# Antibody Fv variants against the PTS ascorbate transporter subunit IIB

The target is the bacterial PTS ascorbate transporter subunit IIB.

Target sequence: MKILTVCGLGMGSSLILKMNVEAVLKQHGIQASVEHMDVSSAASANADVVITNAELVDNLKHLSCPVVVVNNYIDNAEITAALTQAKILPAGEPS

Starting Fv, numbered sequentially along each chain: VH: DVQLQESGPGLVKPSQSLSLTCSVTGYSMVRRHVLSWIRQFPGNKLEWMGYINPLGDTAFNPSLKSRFSITRDTSKNQFFLKLNSVTTEDTATYYCTRDDNLIHVMAFWGQGTSVTVSS VL: DIQLTQTTSSLSASLGDRVTISCRASQDVDKYLNWYQQKPDGTVKLLIYYTSNLQSGVPSRFTASGSGRDYSLAISNLEQEDIATYFCQQDYGTPETFGGGTKLEIK

Computed backbone of the complex, before any changes:
Amino acid sequence: MKILTVCGLGMGSSLILKMNVEAVLKQHGIQASVEHMDVSSAASANADVVITNAELVDNLKHLSCPVVVVNNYIDNAEITAALTQAKILPAGEPS
Amino acid sequence: DVQLQESGPGLVKPSQSLSLTCSVTGYSMVRRHVLSWIRQFPGNKLEWMGYINPLGDTAFNPSLKSRFSITRDTSKNQFFLKLNSVTTEDTATYYCTRDDNLIHVMAFWGQGTSVTVSS
Amino acid sequence: DIQLTQTTSSLSASLGDRVTISCRASQDVDKYLNWYQQKPDGTVKLLIYYTSNLQSGVPSRFTASGSGRDYSLAISNLEQEDIATYFCQQDYGTPETFGGGTKLEIK
């Protein structure tokens, strides 16, 4: 599974979101490749899941894969809830 | 345009297995979506049967216990239900669904296929 | 299992009316509550997701609200095409569940 984190022109915030998504996935035993990208690169990257924020979702909502919205990149509870709603994580207790 | 179409037998005998196919068209890859089966009993009650996610993980209604499975064939862009040991209580209209990539709810539904379980 | 109750099983209204359909959950579903329209021919369409968000292509005369256990769908300026059965559905817990439906007729 290939996941992209996309956080506007500042690539540093995409990297922070990438690291926290990796931590949440590892906590739940999910194996996935997580990469950070800018919005222009994400459109052609052919990802299985894109994680972005509310400001960028309109630029990415045309993608053929799930788009998950997270606004607070350091809030692992928000990241977990968003991935659970998208059914990337199971509905239930984290492992 | 995303379209889903259920297919399979309309009549199944008690104790046999029910197998249904959902064919997905319209530039939609089943591998990248949450795919679900829903059934509607006589009297209009809807029951969520379960889903398969992009990772291939499943979640099923406990009411179906071990009788129910969902599989997919990404090369044919299809996904399937199998329901073992059917009884007349499994008589229903069966719908397949696909989620929406942004809102993550069952936005796309097939037309439904009627299945009668009768001896 | 989370039970969803639609206490009104059918209602009849006139063209141009406003109707409200209620859905009560057996526990707090944290706004993970959706609404579906089933036409008489059996076709099903998503109307509202996550309590109040209108699905693309759904007329703005459909609105919805709620929180906790109590949710509602409102249809204003009723049109002939609104003849259908309306179901609430929760995807907060597993199994996902549906309300019993509310059948709307236009007299």

All structures and binding changes described here are computational predictions, not experimental observations.

## The heavy-chain loops around target Pro66 and Val67

The first variant swaps heavy Leu102 to Ile in CDR-H3, where the leucine rests against target Val57 and Val67. The swap is predicted to be neutral, so the starting Fv remains the best design so far. Isoleucine keeps both valine contacts and also reaches target Lys61, while neighboring heavy Asn101 loses its packing against target Cys65. This hydrophobic spot seems to accept either branching pattern in an aliphatic side chain of this size.

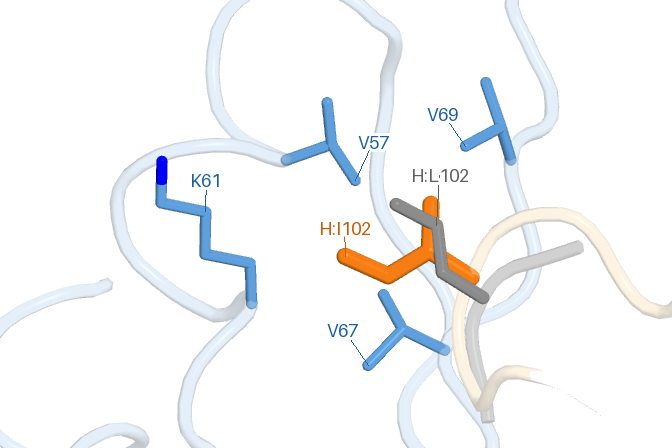
Heavy Leu102 to Ile, with the old side chain in gray, the new one in orange, and target Val57, Lys61, Val67 and Val69 in blue. Here and below, any dashes link polar atoms that lie close in one sampled model; the text counts only contacts that most of the models share.

In CDR-H1, the next swap is heavy Arg32 to Ile. The arginine forms a salt bridge with target Asp48, hydrogen-bonds to target Asn46 and the backbone of Asn46 and Ala47, and lies against target Cys65. Predicted binding is far weaker, and the variant cannot be placed reliably on the target. Isoleucine has neither a charge nor side-chain hydrogen-bond donors, so it probably cannot engage this polar loop.

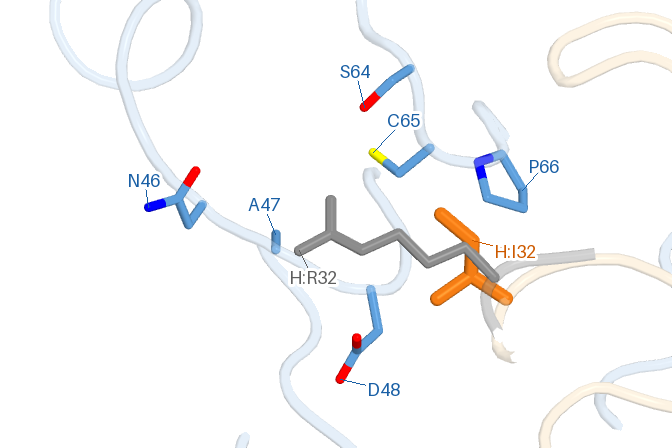
Heavy Arg32 to Ile, beside target Asn46, Ala47, Asp48 and Cys65.

Heavy Pro54 to Lys changes a CDR-H2 residue that has no consistent contact with the target. This variant is expected to be a much weaker binder, and no dependable complex emerges. The contacts do not explain the loss. Proline may hold the loop in a shape that positions its neighbors, heavy Asn53 and Leu55, or the long, charged lysine may be hard to accommodate.

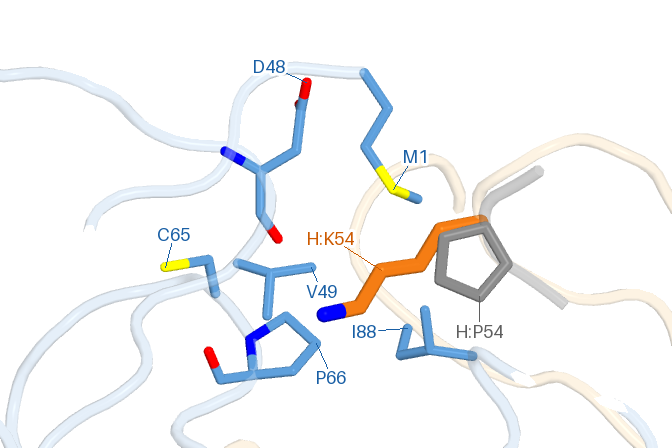
Heavy Pro54 to Lys, overlaid on the earlier design's pose near target Met1, Asp48, Val49 and Pro66.

Back in CDR-H3, a variant swaps heavy Asn101 to Ile. The asparagine hydrogen-bonds to the backbone of target Leu63, Ser64 and Cys65 and sits against Cys65 and Pro66, while its own backbone bonds to that of target Val67. The swap is predicted to be strongly deleterious, leaving the binding geometry uncertain. Isoleucine cannot make the side-chain hydrogen bonds, and its branching close to the main chain may also disfavor the local loop shape.

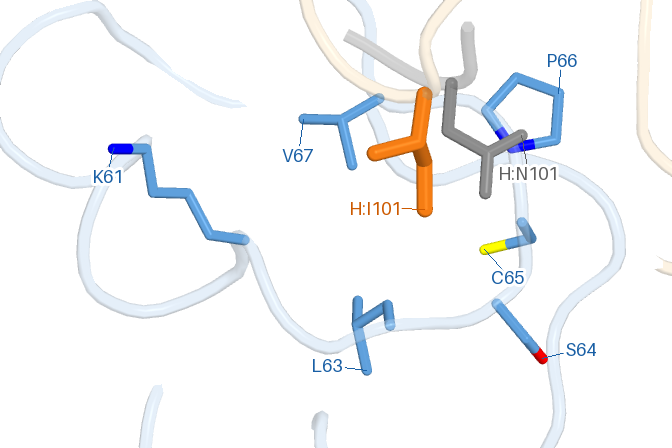
Heavy Asn101 to Ile, with target Lys61 and the stretch from Leu63 to Val67.

Heavy Leu102 to Tyr puts an aromatic ring in place of the leucine that touches target Val57 and Val67. In silico, it underperforms the best design so far by a wide margin. Its placement is too uncertain to assign new contacts. Since isoleucine is tolerated here, tyrosine is probably too large, too rigid or too polar at its tip for the space by the valines.

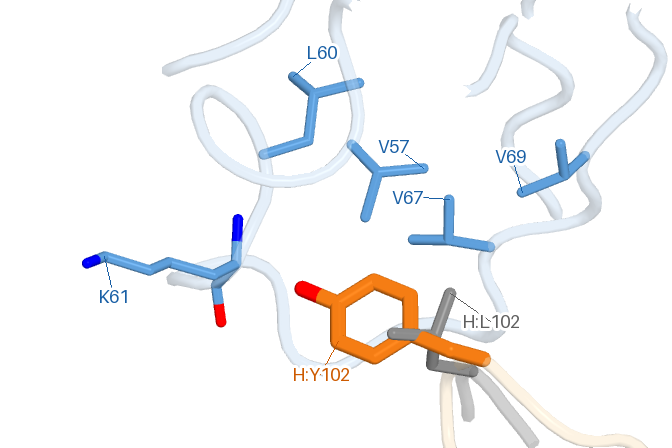
Heavy Leu102 to Tyr, among target Val57, Leu60, Lys61, Val67 and Val69.

Another swap, heavy Asn101 to Pro, replaces the side chain that bonds to the target backbone from Leu63 to Cys65. Predicted binding is about the same, and the swap is not carried forward. Proline retains only the backbone hydrogen bond with target Val67, and heavy His104 loses its contact with target Pro66. The asparagine's side-chain bonds therefore appear replaceable. One reading is that proline makes up for them by fixing the backbone in a shape that pairs with the target strand.

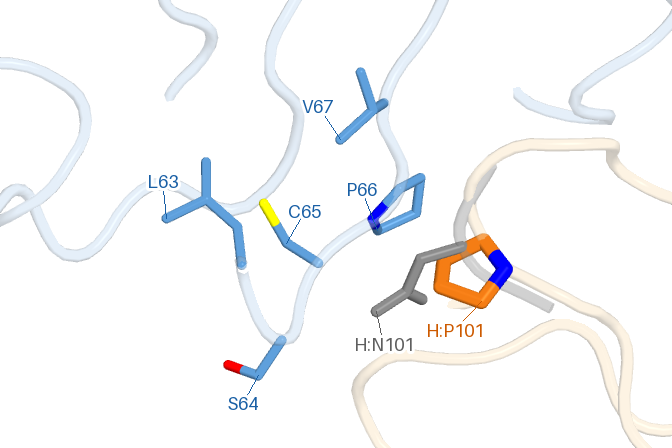
Heavy Asn101 to Pro, alongside target Leu63 through Val67.

Heavy Asn101 to Ser places a shorter polar residue where the asparagine meets target Leu63 through Val67. It is expected to reduce affinity sharply, and the model settles on no clear binding arrangement. Polarity alone is apparently not enough. Serine may be too short to reproduce the asparagine's hydrogen bonds, while offering none of proline's rigidity.

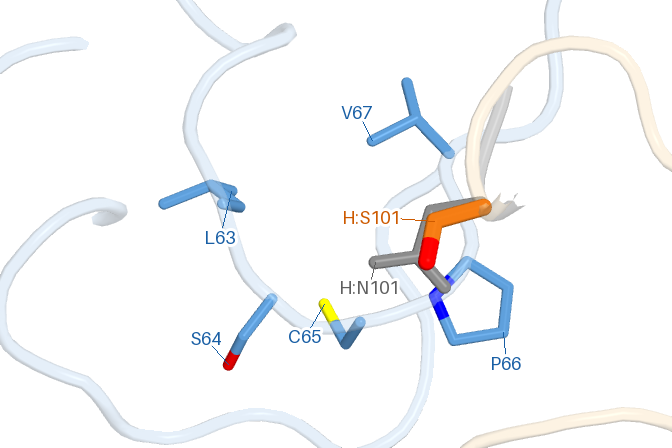
Heavy Asn101 to Ser, facing target Leu63, Ser64, Cys65, Pro66 and Val67.

## Target Lys87 and the nearby strand

In CDR-L3, light Glu96 to Thr replaces a residue that forms a salt bridge with target Lys87. Compared with the starting Fv, still the best design so far, the variant is expected to be a far weaker binder. No trustworthy structure of the complex results. The likely cause is that short, neutral threonine cannot balance the lysine's positive charge.

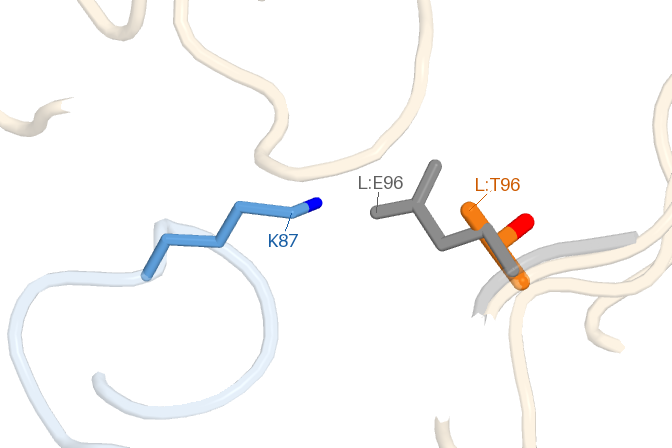
Light Glu96 to Thr, superimposed on the earlier design's pose with target Lys87.

Light Glu96 to Pro exchanges the same partner of target Lys87 for a rigid ring. Predicted binding is much weaker, with the antibody's position on the target unresolved. Proline could distort the loop, but the simplest explanation covering both threonine and proline is the loss of the carboxylate.

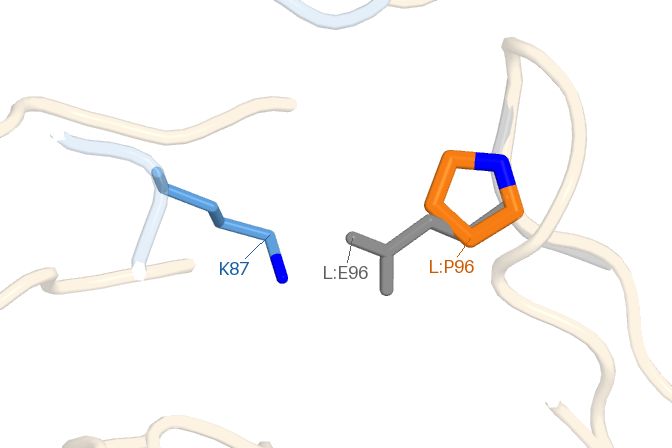
Light Glu96 to Pro, laid onto the earlier design's pose next to target Lys87.

Heavy Asn101 to Val puts a small hydrophobic side chain at the CDR-H3 position that bonds to target Leu63 through Cys65 and pairs with Val67. The variant underperforms in silico, though less severely than those with isoleucine or serine, and its contacts cannot be read reliably. Taken together, the swaps here suggest that the position needs either asparagine's hydrogen bonding or proline's backbone constraint. Valine supplies neither.

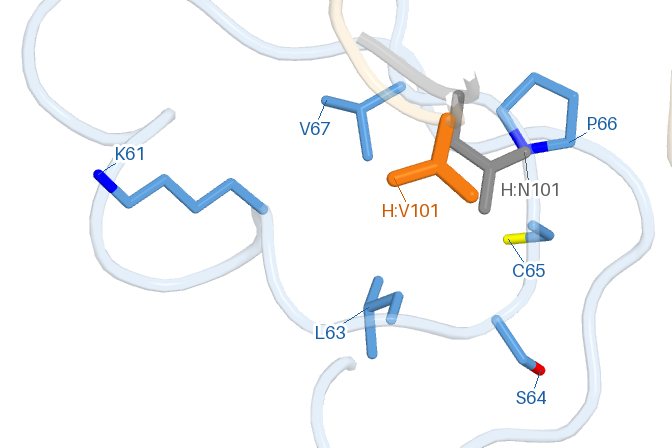
Heavy Asn101 to Val, near target Lys61 and Leu63 through Val67.

In CDR-H1, heavy Val34 to Glu introduces an acid where the valine leans on target Lys87. This is predicted to be highly deleterious, and it yields no well-defined complex. A nearby lysine does not guarantee a useful salt bridge. Valine probably cushions the hydrocarbon part of that side chain, whereas glutamate may be partly buried and repelled by light Glu96, which already pairs with the charge.

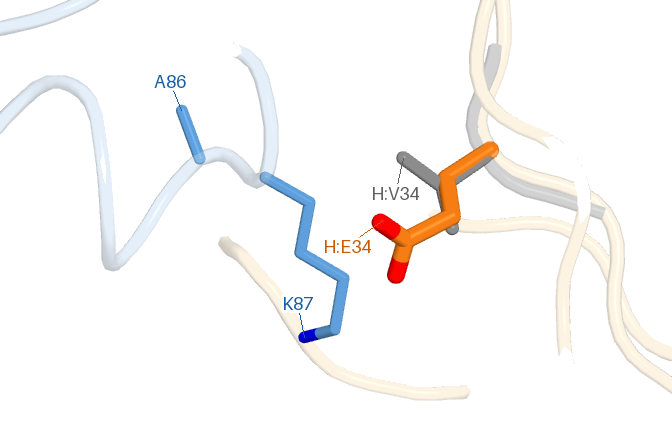
Heavy Val34 to Glu, overlaid on the earlier design's pose by target Ala86 and Lys87.

Heavy Asn53 to Thr alters the CDR-H2 residue that hydrogen-bonds to the backbone of target Lys87. The swap is expected to reduce affinity greatly, and how the variant would dock is unclear. A hydrogen bond to the backbone demands the right reach and angle, which threonine's shorter, branched side chain may be unable to provide.

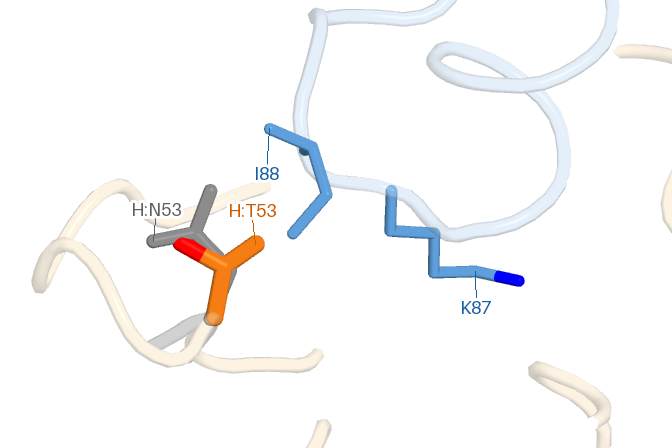
Heavy Asn53 to Thr, placed on the earlier design's pose with target Lys87 and Ile88.

## The surfaces at target Met1 and Gln85

Further along CDR-H2 comes heavy Leu55 to Phe, at a position where leucine touches target Met1 and Ile30. Predicted binding is far stronger, and this variant becomes the best design so far, so heavy Phe55 is carried forward. The ring contacts target Met1, Asp48, Val49 and Ile88, while heavy Arg31 loses its salt bridge with target Asp48. The broader side chain probably fills this mostly hydrophobic patch more completely, enough to outweigh the lost charge pair.

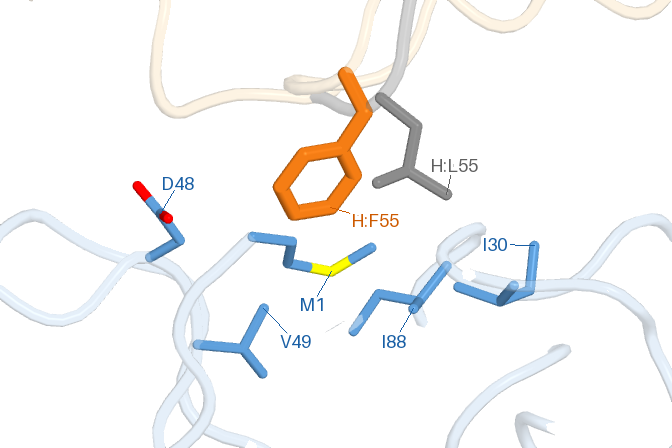
Heavy Leu55 to Phe, among target Met1, Ile30, Asp48, Val49 and Ile88.

On that background, light Tyr32 to Asp replaces a CDR-L1 ring that lies against target Gln85. The swap is predicted to be neutral and is not kept. Aspartate only grazes Gln85. Elsewhere, light Asp91 gains a salt bridge with target Lys87, heavy Asn101 gains packing against target Pro66 but loses its bond to the backbone of target Leu63, and heavy His104 loses contact with Pro66. Either the tyrosine contributes little or these shifts offset its removal.

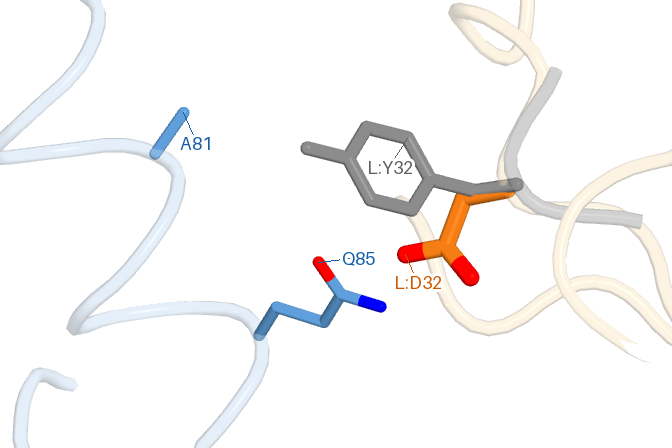
Light Tyr32 to Asp, beside target Ala81 and Gln85.

Heavy Phe55 to Tyr adds a hydroxyl to the ring that sits among target Met1, Asp48, Val49 and Ile88. The variant is expected to be a weaker binder than the best design so far, and phenylalanine stays. Tyrosine still touches Met1 and Val49 and makes a hydrogen bond to the Asp48 backbone, but it no longer packs against Asp48 or Ile88. The new bond probably fails to repay the lost packing and the cost of taking the hydroxyl out of water.

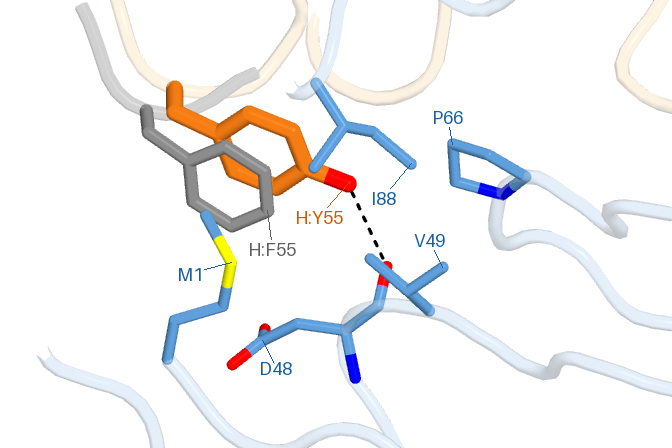
Heavy Phe55 to Tyr, with target Met1, Asp48, Val49, Pro66 and Ile88.

## Heavy CDR-H1 and the base of CDR-H3

Heavy Arg32 to Thr is also made in the Phe55 design. There the arginine sits differently than at the start, hydrogen-bonding to target Ser64 and the backbone of target Ala47 while lying against Ser64 and Cys65. The swap is expected to reduce affinity and is set aside. Threonine makes only a hydrogen bond to the Ser64 backbone. Together with the isoleucine variant, this suggests that the position needs a long polar side chain to span both target loops.

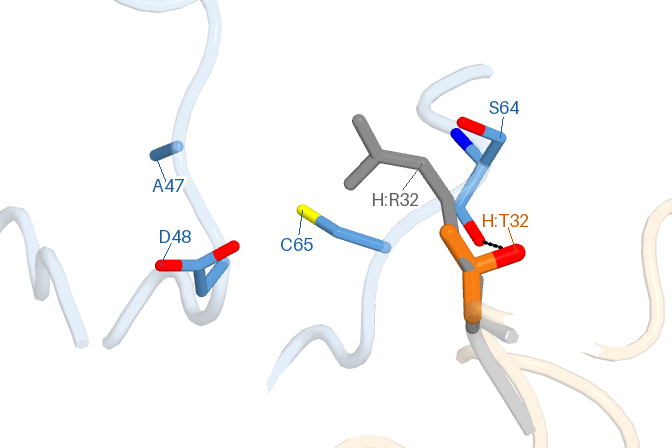
Heavy Arg32 to Thr, near target Ala47, Asp48, Ser64 and Cys65.

Heavy Met106 to Pro changes a residue at the base of CDR-H3 that makes no lasting contact with the target. The variant outperforms the best design so far in silico, and the swap is kept. Proline itself only brushes target Lys87. Elsewhere, heavy Arg31 regains its salt bridge with target Asp48, and heavy Pro54 settles against target Pro66. Heavy Arg32 gains a bond to the backbone of target Ser64 but stops packing against Ser64 and Cys65, and heavy Phe55 loses contact with Asp48. The benefit is probably indirect, perhaps from a stiffer CDR-H3 that adjusts how the other loops meet the target.

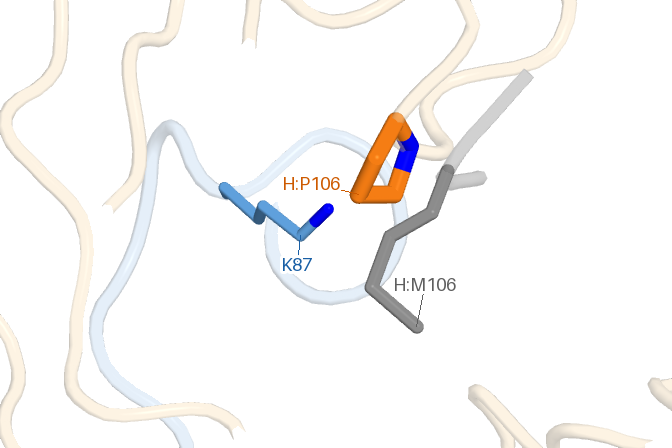
Heavy Met106 to Pro, shown with target Lys87.

## The whole interface

The best design overall combines heavy Leu55 to Phe with heavy Met106 to Pro. It is expected to be a much stronger binder than the starting Fv, and its interface is modelled with confidence.

Final Fv: VH: DVQLQESGPGLVKPSQSLSLTCSVTGYSMVRRHVLSWIRQFPGNKLEWMGYINPFGDTAFNPSLKSRFSITRDTSKNQFFLKLNSVTTEDTATYYCTRDDNLIHVPAFWGQGTSVTVSS VL: DIQLTQTTSSLSASLGDRVTISCRASQDVDKYLNWYQQKPDGTVKLLIYYTSNLQSGVPSRFTASGSGRDYSLAISNLEQEDIATYFCQQDYGTPETFGGGTKLEIK

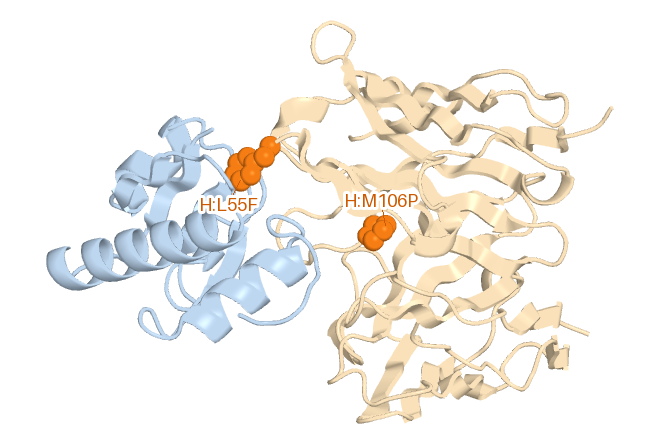
The final complex, with the target in pale blue, the antibody in pale orange, and the swapped side chains, heavy Phe55 and Pro106, as orange spheres.

The predictions favor nonpolar side chains matched in size to each hydrophobic patch. Heavy position 55 does best with phenylalanine, which in the final model lies against target Met1, Ile3, Ile30, Val49 and Ile88. Both leucine and tyrosine fare worse there. Heavy position 102, against target Val57 and Val67, suits leucine or isoleucine but not tyrosine.

They also favor preserving the surroundings of target Lys87. In the final model, light Glu96 and heavy Asp99 pair with its charge, heavy Val34 and Tyr51 flank it, and heavy Asn53 bonds to its backbone. The swaps support an acid at light 96, a small nonpolar residue at heavy 34 and asparagine at heavy 53, while heavy Asp99 and Tyr51 are untested. Removing the acid at light 96 and adding one at heavy 34 are both predicted to be strongly deleterious. Light position 32, by target Gln85, is more forgiving and accepts aspartate.

Along the target's exposed backbone, the predictions favor the long, polar reach of arginine at heavy 32, and asparagine or proline at heavy 101, which pairs with target Val67. Isoleucine and threonine are best avoided at the former, and isoleucine, valine and serine at the latter. Loop shape appears to matter as well, since proline is favored at heavy 54 and 106 even though neither makes much direct contact with the target.